# Reading an antibody interface on a DUF1330 protein

The surface this antibody covers runs across two helical stretches, a glycine-containing loop and the neighbouring strands of a DUF1330 domain-containing protein. One helical stretch is rich in small residues, while the other displays several acidic side chains.

The target: MPKGYVIITEDIKDPAGMAEYAKAAGPTMGGATILAVDQKAEVVEGTWHGTQTVVLEFPSVEAAREWYFSDAYQAAAKIRQSVADCNGVILSGFSS

The starting Fv: VH: EVQLLESGGGLVQPGGSLRLSCAASGFTLSGGPTNWVRQAPGKGLEWVSSILPSGRITYYADSVKGRFTISRDNSKNTLYLQMNSLRAEDTAVYYCAGYDADTFEPVWGQGTTVTVSS VL: DIQMTQSPSSLSASVGDRVTITCRSSQRNSLLINWYQQKPGKAPKLLIFVIDILESGVPSRFRGSGSETDFTLTISGLQPEDSATYYCQQSRYGILTFGGGTKVEIK

The two are predicted to dock like this:
């Protein structure tokens, strides 16, 4: 089963509000592994959105989608979106 | 009022079966993942099983895999644990745990007791 | 398999003391570390999640810390109501693992 990945870039407008987001999102994250929370990503070509990049790994794309679109996470996501301009993607790893 | 209420526990012989129920009120179970966690008398907490919001993805502890089945009926807002081939080591208080998306709070039931004894 | 090794299994301390409970995960880079408090006959209560974030209504005398494989719950200024058993818990890939528990008694 290929792993699922979620990458979110955050242009944080309100750092205190991000703490509120973390409180709301944290309990929803049990299906994930947090691979990176990086505020100092080195841009090696092109342009890169945001000052923070988050990389999450899930057992599958379906598990990643279950998390992202759950009522629980979407409630937390509205907080994140109110305090940061964000881009996000779900992508599939390779089989094996 | 946000509440989880477990039921269906009781005394059963080894090899027997039980079905536990966990009824939610004041919030929607399918809004987040839901879990069964158990605690043997005088022992620590042990996770048993999870079901994800869609009901299509389930996880089990190795100690119960193949014997227990987690399920959820969204129309009744109720989580179930079907326990087959029960063993003495399954004796425990069984807790239901969920998450209220409106308040961002975990919700736990009070537990139901399963005793497996000859 | 993830294993959570929690120590000590029990401790006895006085009101006002600082107590420290440790938890070691068999997996590196574990950020989804929670701490629970459980009083006799009651369901567990979430205190701390994601290593160091306090749940709403949890007194600031509780503090979580740690990184990599080693995590700590610290109670600064122990109070009588803190007499309970404490559990660490890790979540990874939908699997939840609890530590063995630490019983905290007030002298």
């Amino acid at each position: 089963m290929p792993k699922g990945y979620v990458i979110i870039t955050e242009d944080i407008k309100d750092p205190a509000g991000m703490a509120e987001y973390a409180k709301a999102a944290g309990p929803t994250m049990g299906g994930a592994t947090i691979l990176a929370v990086d505020q100092k990503a080195e841009v090696v070509e092109g342009t890169w959105h945001g000052t923070q990049t988050v990389v999450l790994e899930f057992p599958s794309v379906e598990a990643a989608r279950e998390w992202y679109f759950s009522d629980a996470y979407q409630a937390a996501a509205k907080i994140r979106q109110s305090v940061a301009d964000c881009n996000g993607v779900i992508l599939s790893g390779f089989s094996s | 009022e946000v509440q989880l209420l477990e039921s269906g526990g009781g005394l059963v012989q080894p090899g027997g079966s039980l079905r536990l129920s966990c009824a939610a009120s004041g919030f929607t179970l399918s809004g987040g993942p839901t879990n069964w966690v158990r605690q043997a008398p005088g022992k620590g907490l042990e996770w048993v099983s999870s079901i994800l919001p869609s009901g299509r993805i389930t996880y089990y502890a190795d100690s119960v895999k193949g014997r227990f089945t987690i399920s959820r009926d969204n129309s009744k807002n109720t989580l179930y644990l079907q326990m087959n081939s029960l063993r003495a080591e399954d004796t425990a208080v069984y807790y239901c745990a969920g998450y209220d998306a409106d308040t961002f709070e975990p919700v736990w039931g009070q537990g139901t007791t399963v005793t497996v004894s000859s | 398999d993830i294993q959570m090794t929690q120590s000590p299994s029990s401790l006895s301390a006085s009101v006002g003391d600082r107590v420290t409970i440790t938890c070691r995960s068999s997996q590196r880079n574990s950020l989804l570390i929670n701490w629970y408090q459980q009083k006799p006959g009651k369901a567990p209560k979430l205190l701390i999640f994601v290593i160091d974030i306090l749940e709403s209504g949890v007194p600031s005398r509780f503090r979580g810390s740690g990184s990599e494989t080693d995590f700590t719950l610290t109670i600064s200024g122990l109070q009588p109501e803190d007499s309970a058993t404490y559990y660490c818990q890790q979540s990874r890939y939908g699997i939840l693992t609890f530590g063995g528990g630490t019983k905290v008694e007030i002298k």

All structures here were computed, and every shift in binding is a prediction, with no measurement behind it. Binder residues carry H: or L: for the heavy or light chain, and target residues have no prefix. Numbering is sequential along each chain. Each candidate was compared with the template, the best design up to that point.

## 1. L:I53F

L:I53F left predicted binding about level, and the template was unchanged. In CDR-L2, isoleucine had rested on the helical residues A22 and K23, while phenylalanine touched only A22. The larger ring seemed tolerated without adding anything.

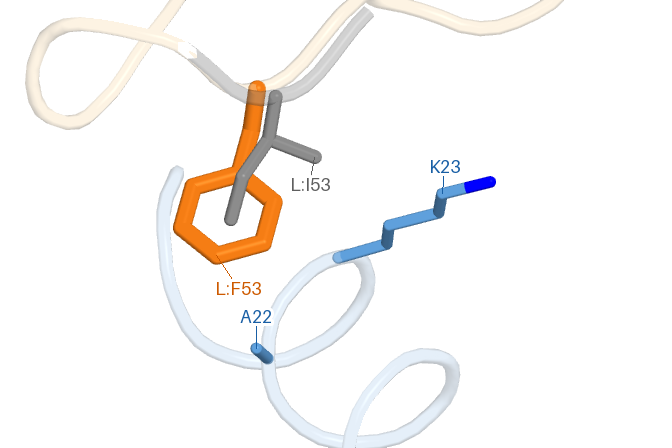
L:I53F beside A22 and K23, with the old side chain gray, the new one orange and target residues blue. Only one of the repeated predictions is pictured each time, with dashes for its possible hydrogen bonds; the text follows the consensus of the predictions, so the two can differ.

## 2. H:G31H + L:S91N

H:G31H + L:S91N brought a large predicted loss. H:G31 in CDR-H1 had made backbone hydrogen bonds with D71 and A72, and L:S91 in CDR-L3 had sat against G30. The candidate could not be placed reliably on the target. Either larger side chain may have crowded a close approach.

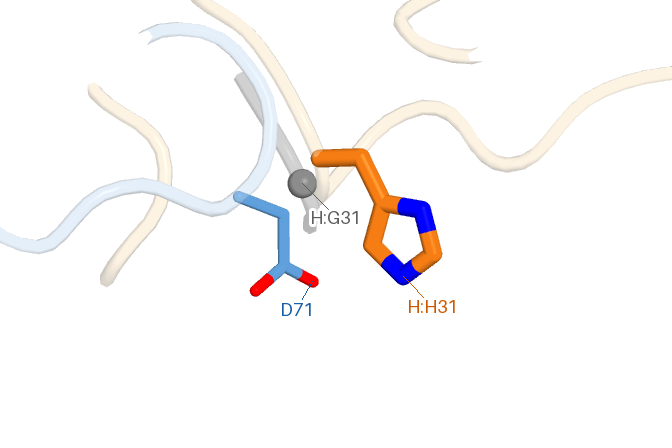
H:G31H with target D71.

## 3. L:S91T

L:S91T alone also caused a large predicted loss, again without a trustworthy bound structure. Threonine adds just a methyl group to serine, which suggests very little spare room against the loop at G30.

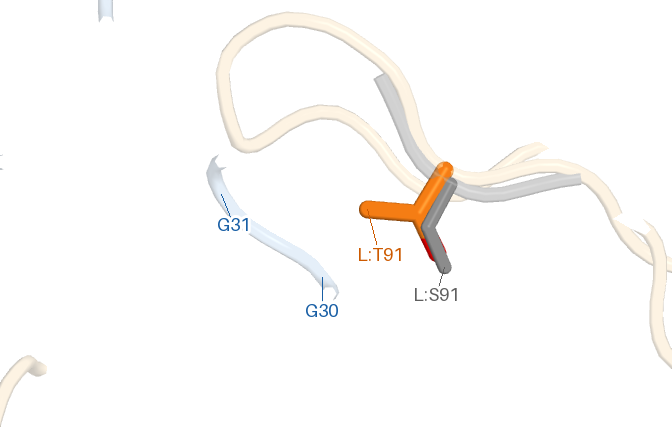
L:S91T near target G30 and G31.

## 4. H:I57K + L:Y93Q

With H:I57K + L:Y93Q, the predicted loss was large. H:I57 in CDR-H2 had packed against E62, A63 and E66. L:Y93 in CDR-L3 had covered T33, E57 and P59 and hydrogen-bonded to E57. Both gave way to flexible polar side chains, but no dependable pose emerged to show which mattered.

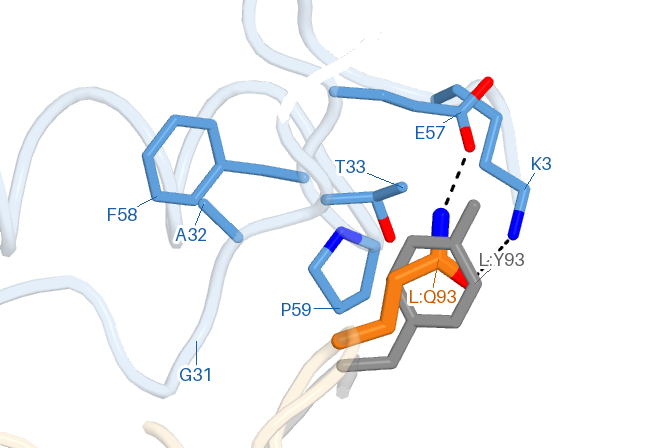
L:Y93Q among target residues including T33, E57 and P59.

## 5. H:G32D

H:G32D produced a predicted gain and became the template. Glycine had only grazed A72, whereas aspartate packed against it and hydrogen-bonded to its backbone. That anchor apparently outweighed the like charge of nearby D71 and the loss of two hydrogen bonds, from H:G31 to A72 and from H:Y99 to A24.

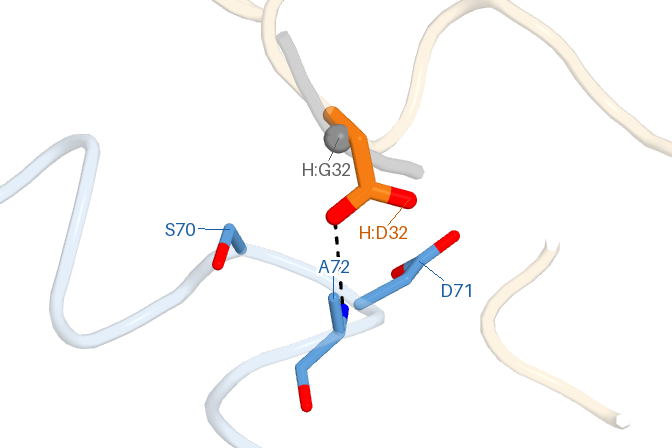
H:G32D next to S70, D71 and A72.

## 6. H:F104M + L:I53F

A further predicted gain came from H:F104M + L:I53F, and both were carried forward. In CDR-H3, methionine kept contact with A24 and A75 but gave up A76, while L:F53 again touched A22 without K23. Since L:I53F had been neutral on the earlier template, methionine is the likelier contributor, though the contacts offer no clear reason.

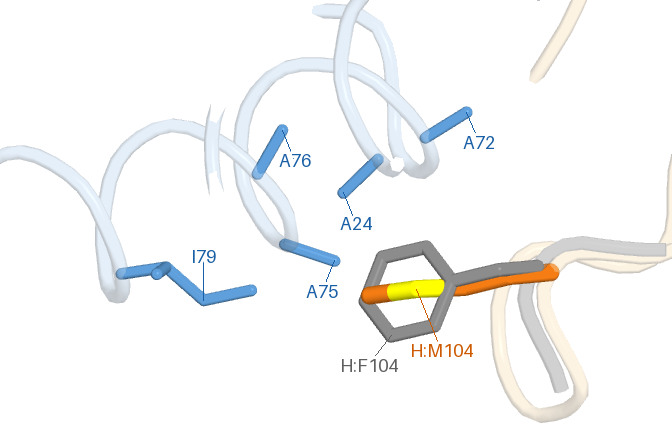
H:F104M among A24, A72, A75, A76 and I79.

## 7. H:D100A + L:G94N

H:D100A + L:G94N gave a predicted gain, and the pair joined the template. H:100 had no steady target contact before or after, and L:94 kept its backbone hydrogen bond to G30. Nearby, L:R92 gained a salt bridge to E57 and L:Y93 a backbone bond to G30. CDR-L3 may have settled better, or shedding a negative charge may have suited this acidic surface; neither mutation was tested alone.

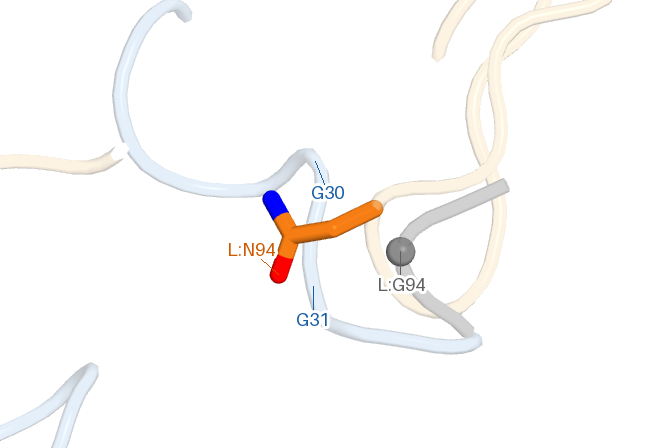
L:G94N beside target G30 and G31.

## 8. L:F53Y + L:N94I

L:F53Y + L:N94I led to a large predicted loss. L:F53 had touched both A22 and K23 in this template, but tyrosine reached only A22. Isoleucine kept the G30 bond and pressed against target G31. Meanwhile L:R92 lost its links to T33 and E57, and L:Y93 its bond to G30, hinting that the branched side chain disturbed CDR-L3.

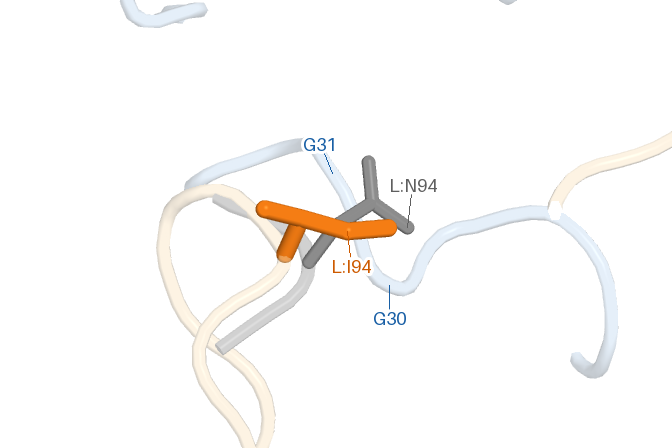
L:N94I against target G30 and G31.

## 9. H:G31S + H:L52G

The predicted loss from H:G31S + H:L52G was large. Serine preserved the backbone bond to D71 and added packing there. In CDR-H2, glycine all but abandoned leucine's contact with E66, and H:S54 lost its backbone bond to that residue. Weaker support around E66 is plausible, though serine may share the blame.

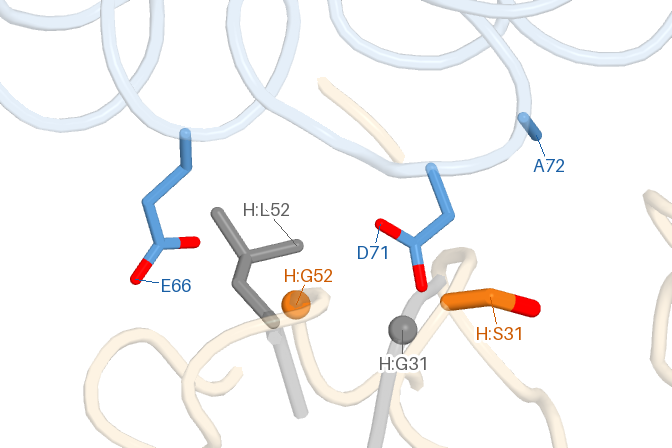
H:G31S + H:L52G with E66, D71 and A72.

## 10. L:Y93N

L:Y93N resulted in a predicted loss. In the template, tyrosine hydrogen-bonded to K3 and E57, made a backbone bond with G30, and lay across E57, F58 and P59. Asparagine retained only P59 and found a hydrogen bond to T33, apparently a poor trade for the broad ring.

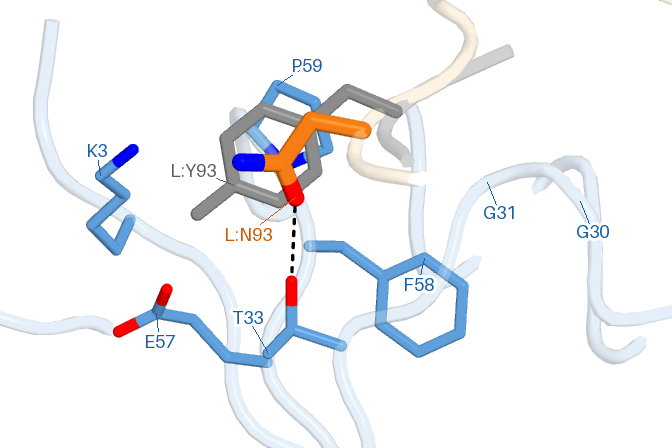
L:Y93N with K3, T33, E57, F58 and P59.

## 11. H:G31D + H:A101K

H:G31D + H:A101K registered a large predicted loss. Aspartate put a negative charge near D71 and lost glycine's backbone bond, while lysine in CDR-H3 still touched D71 and A72 as alanine had. H:D32 also lost its bond to A72. Repulsion, crowding or both could have loosened this patch.

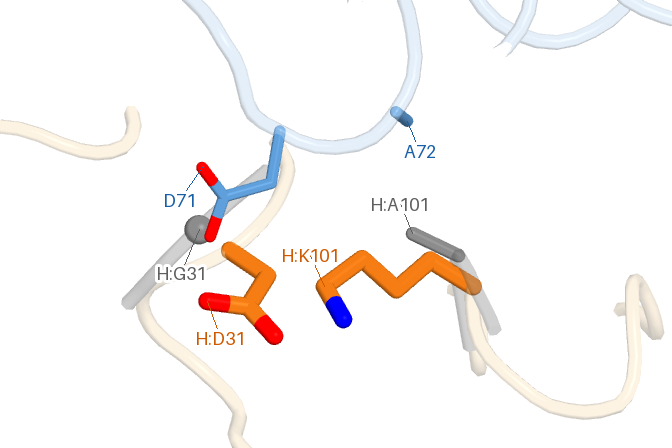
H:A101K + H:G31D facing D71 and A72.

## 12. L:Y93F

Predicted binding hardly moved with L:Y93F, so tyrosine stayed. Phenylalanine gave up the hydrogen bonds to K3 and E57 but kept the G30 backbone bond and the packing on E57, F58 and P59, adding A32. The ring therefore seems to matter more than the hydroxyl.

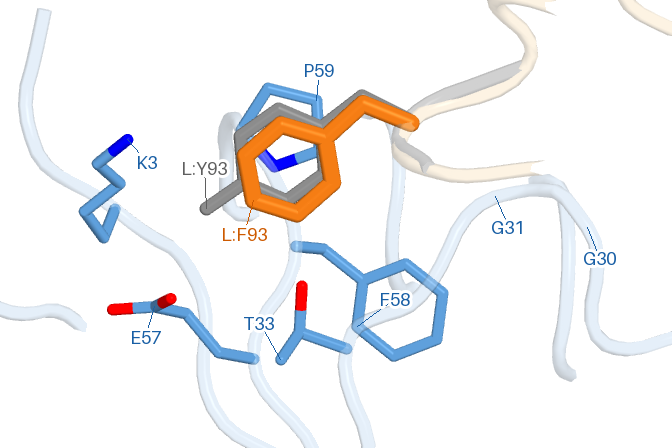
L:Y93F near K3, G30, E57, F58 and P59.

## 13. L:Y93D

L:Y93D showed a predicted loss. Aspartate held the G30 backbone bond and the P59 contact, but no longer reached K3, E57 or F58. As with asparagine, a short polar side chain probably left too much uncovered, and a negative charge is an unlikely partner for E57.

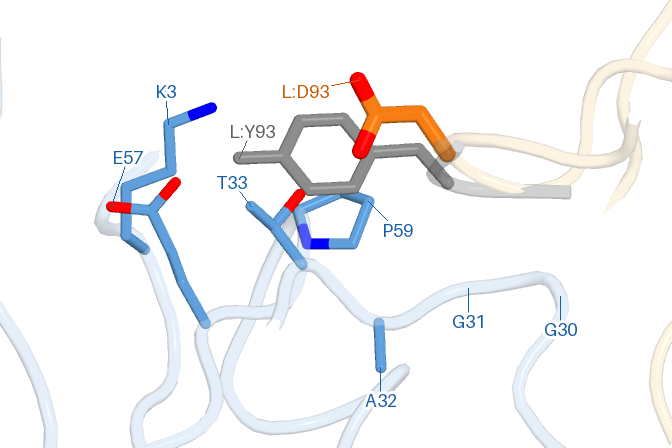
L:Y93D near K3, G30, E57 and P59.

## 14. H:A101N

A large predicted loss followed H:A101N. Alanine had nestled against D71 and A72, while asparagine made no lasting target contact. This spot appears to favor a compact methyl group over a bigger, polar amide.

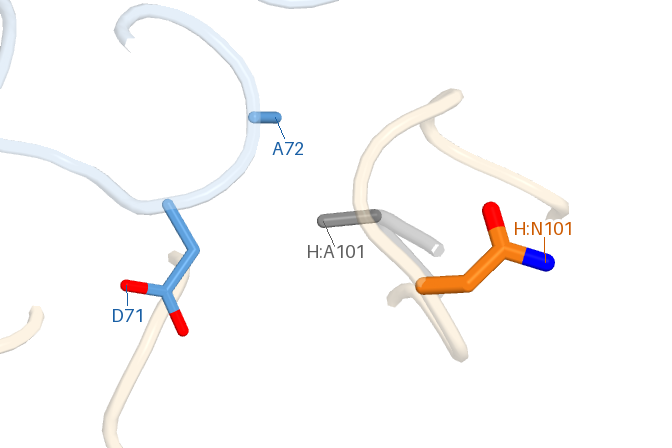
H:A101N by D71 and A72.

## 15. L:L32F + L:N94D

L:L32F + L:N94D came with a large predicted loss. In CDR-L1, phenylalanine kept leucine's contacts with M29 and I34 and added G30. Aspartate lost the backbone bond to G30 and touched P59 instead. That suggests a displaced CDR-L3, whether through the new charge or the bulkier ring.

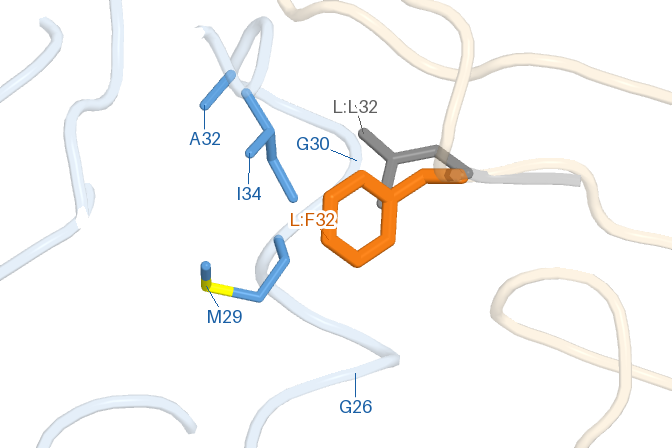
L:L32F with M29, G30 and I34.

## 16. H:L52F + L:N94G

For H:L52F + L:N94G, the result was a large predicted loss. The restored glycine kept the G30 bond, but phenylalanine left E66 for target G31, P59 and A63. H:G31 and H:D32 lost their hydrogen bonds to D71 and A72. The ring may have shifted the heavy chain, although its effect was not isolated.

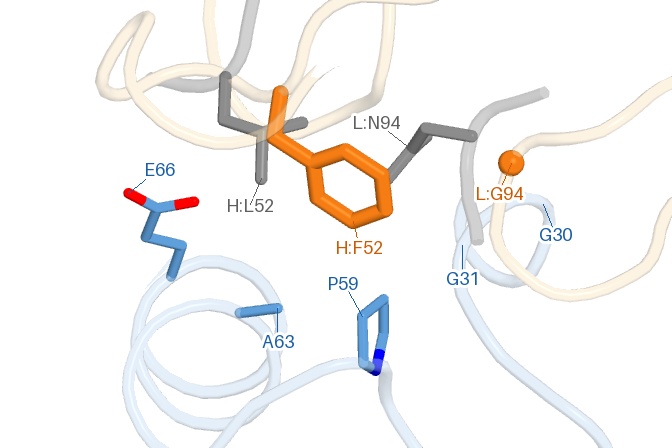
H:L52F + L:N94G with target G30, G31, P59, A63 and E66.

## 17. L:L31M

L:L31M made no appreciable difference to predicted binding and was not kept. This CDR-L1 position packed on I34 with either hydrophobic side chain. The salt bridge from L:R92 to E57 disappeared, as it had with L:Y93F, so it appears dispensable.

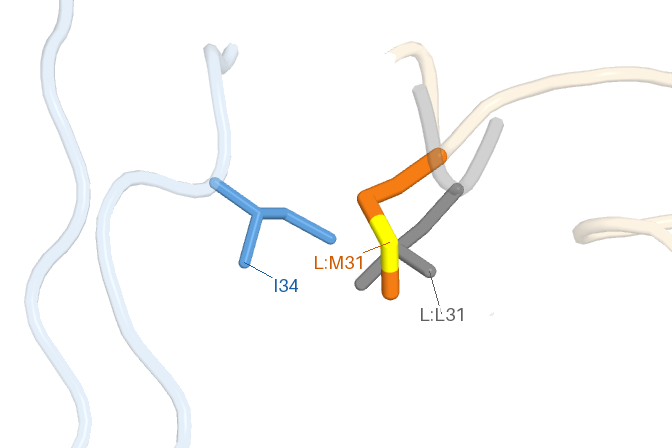
L:L31M beside I34.

## What this target wants

The best design was candidate 7, carrying H:G32D + H:D100A + H:F104M + L:I53F + L:G94N. It showed a large predicted gain over the start, with a confidently modelled interface.

Its sequence: VH: EVQLLESGGGLVQPGGSLRLSCAASGFTLSGDPTNWVRQAPGKGLEWVSSILPSGRITYYADSVKGRFTISRDNSKNTLYLQMNSLRAEDTAVYYCAGYAADTMEPVWGQGTTVTVSS VL: DIQMTQSPSSLSASVGDRVTITCRSSQRNSLLINWYQQKPGKAPKLLIFVIDFLESGVPSRFRGSGSETDFTLTISGLQPEDSATYYCQQSRYNILTFGGGTKVEIK

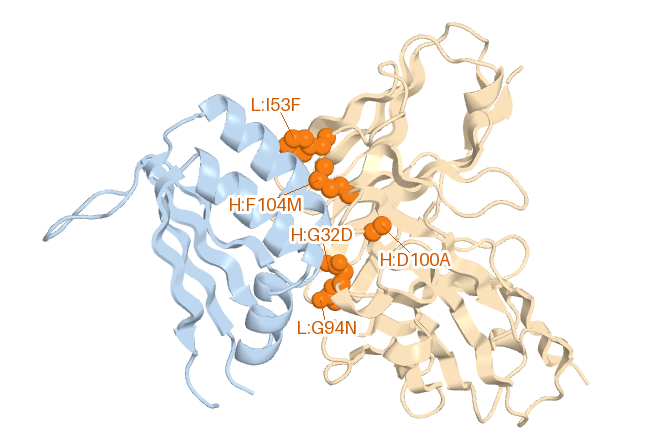
The final complex, with the target pale blue, the binder pale orange and side chains that differ from the start as orange spheres.

The predictions favor a close fit around D71 and A72, with aspartate at H:32 bonding to the backbone and alanine at H:101. Glycine at H:31 is the cautious choice, though its replacements were only tried in pairs. The same caveat applies to H:L52 and H:I57, which pack along the helix bearing E66.

On the light chain, the predictions favor serine at L:91 against G30, an aromatic ring at L:93 across E57, F58 and P59, and a backbone bond from L:N94 to G30. Hydrophobic residues suit the other helical stretch and I34: methionine at H:104, with some latitude at L:53 and L:31.

The clearest things to avoid are threonine at L:91, asparagine at H:101 and short polar residues at L:93. Extra contacts alone did not secure a predicted gain, and several candidates that added them while losing backbone hydrogen bonds to G30, D71 or A72 fared much worse.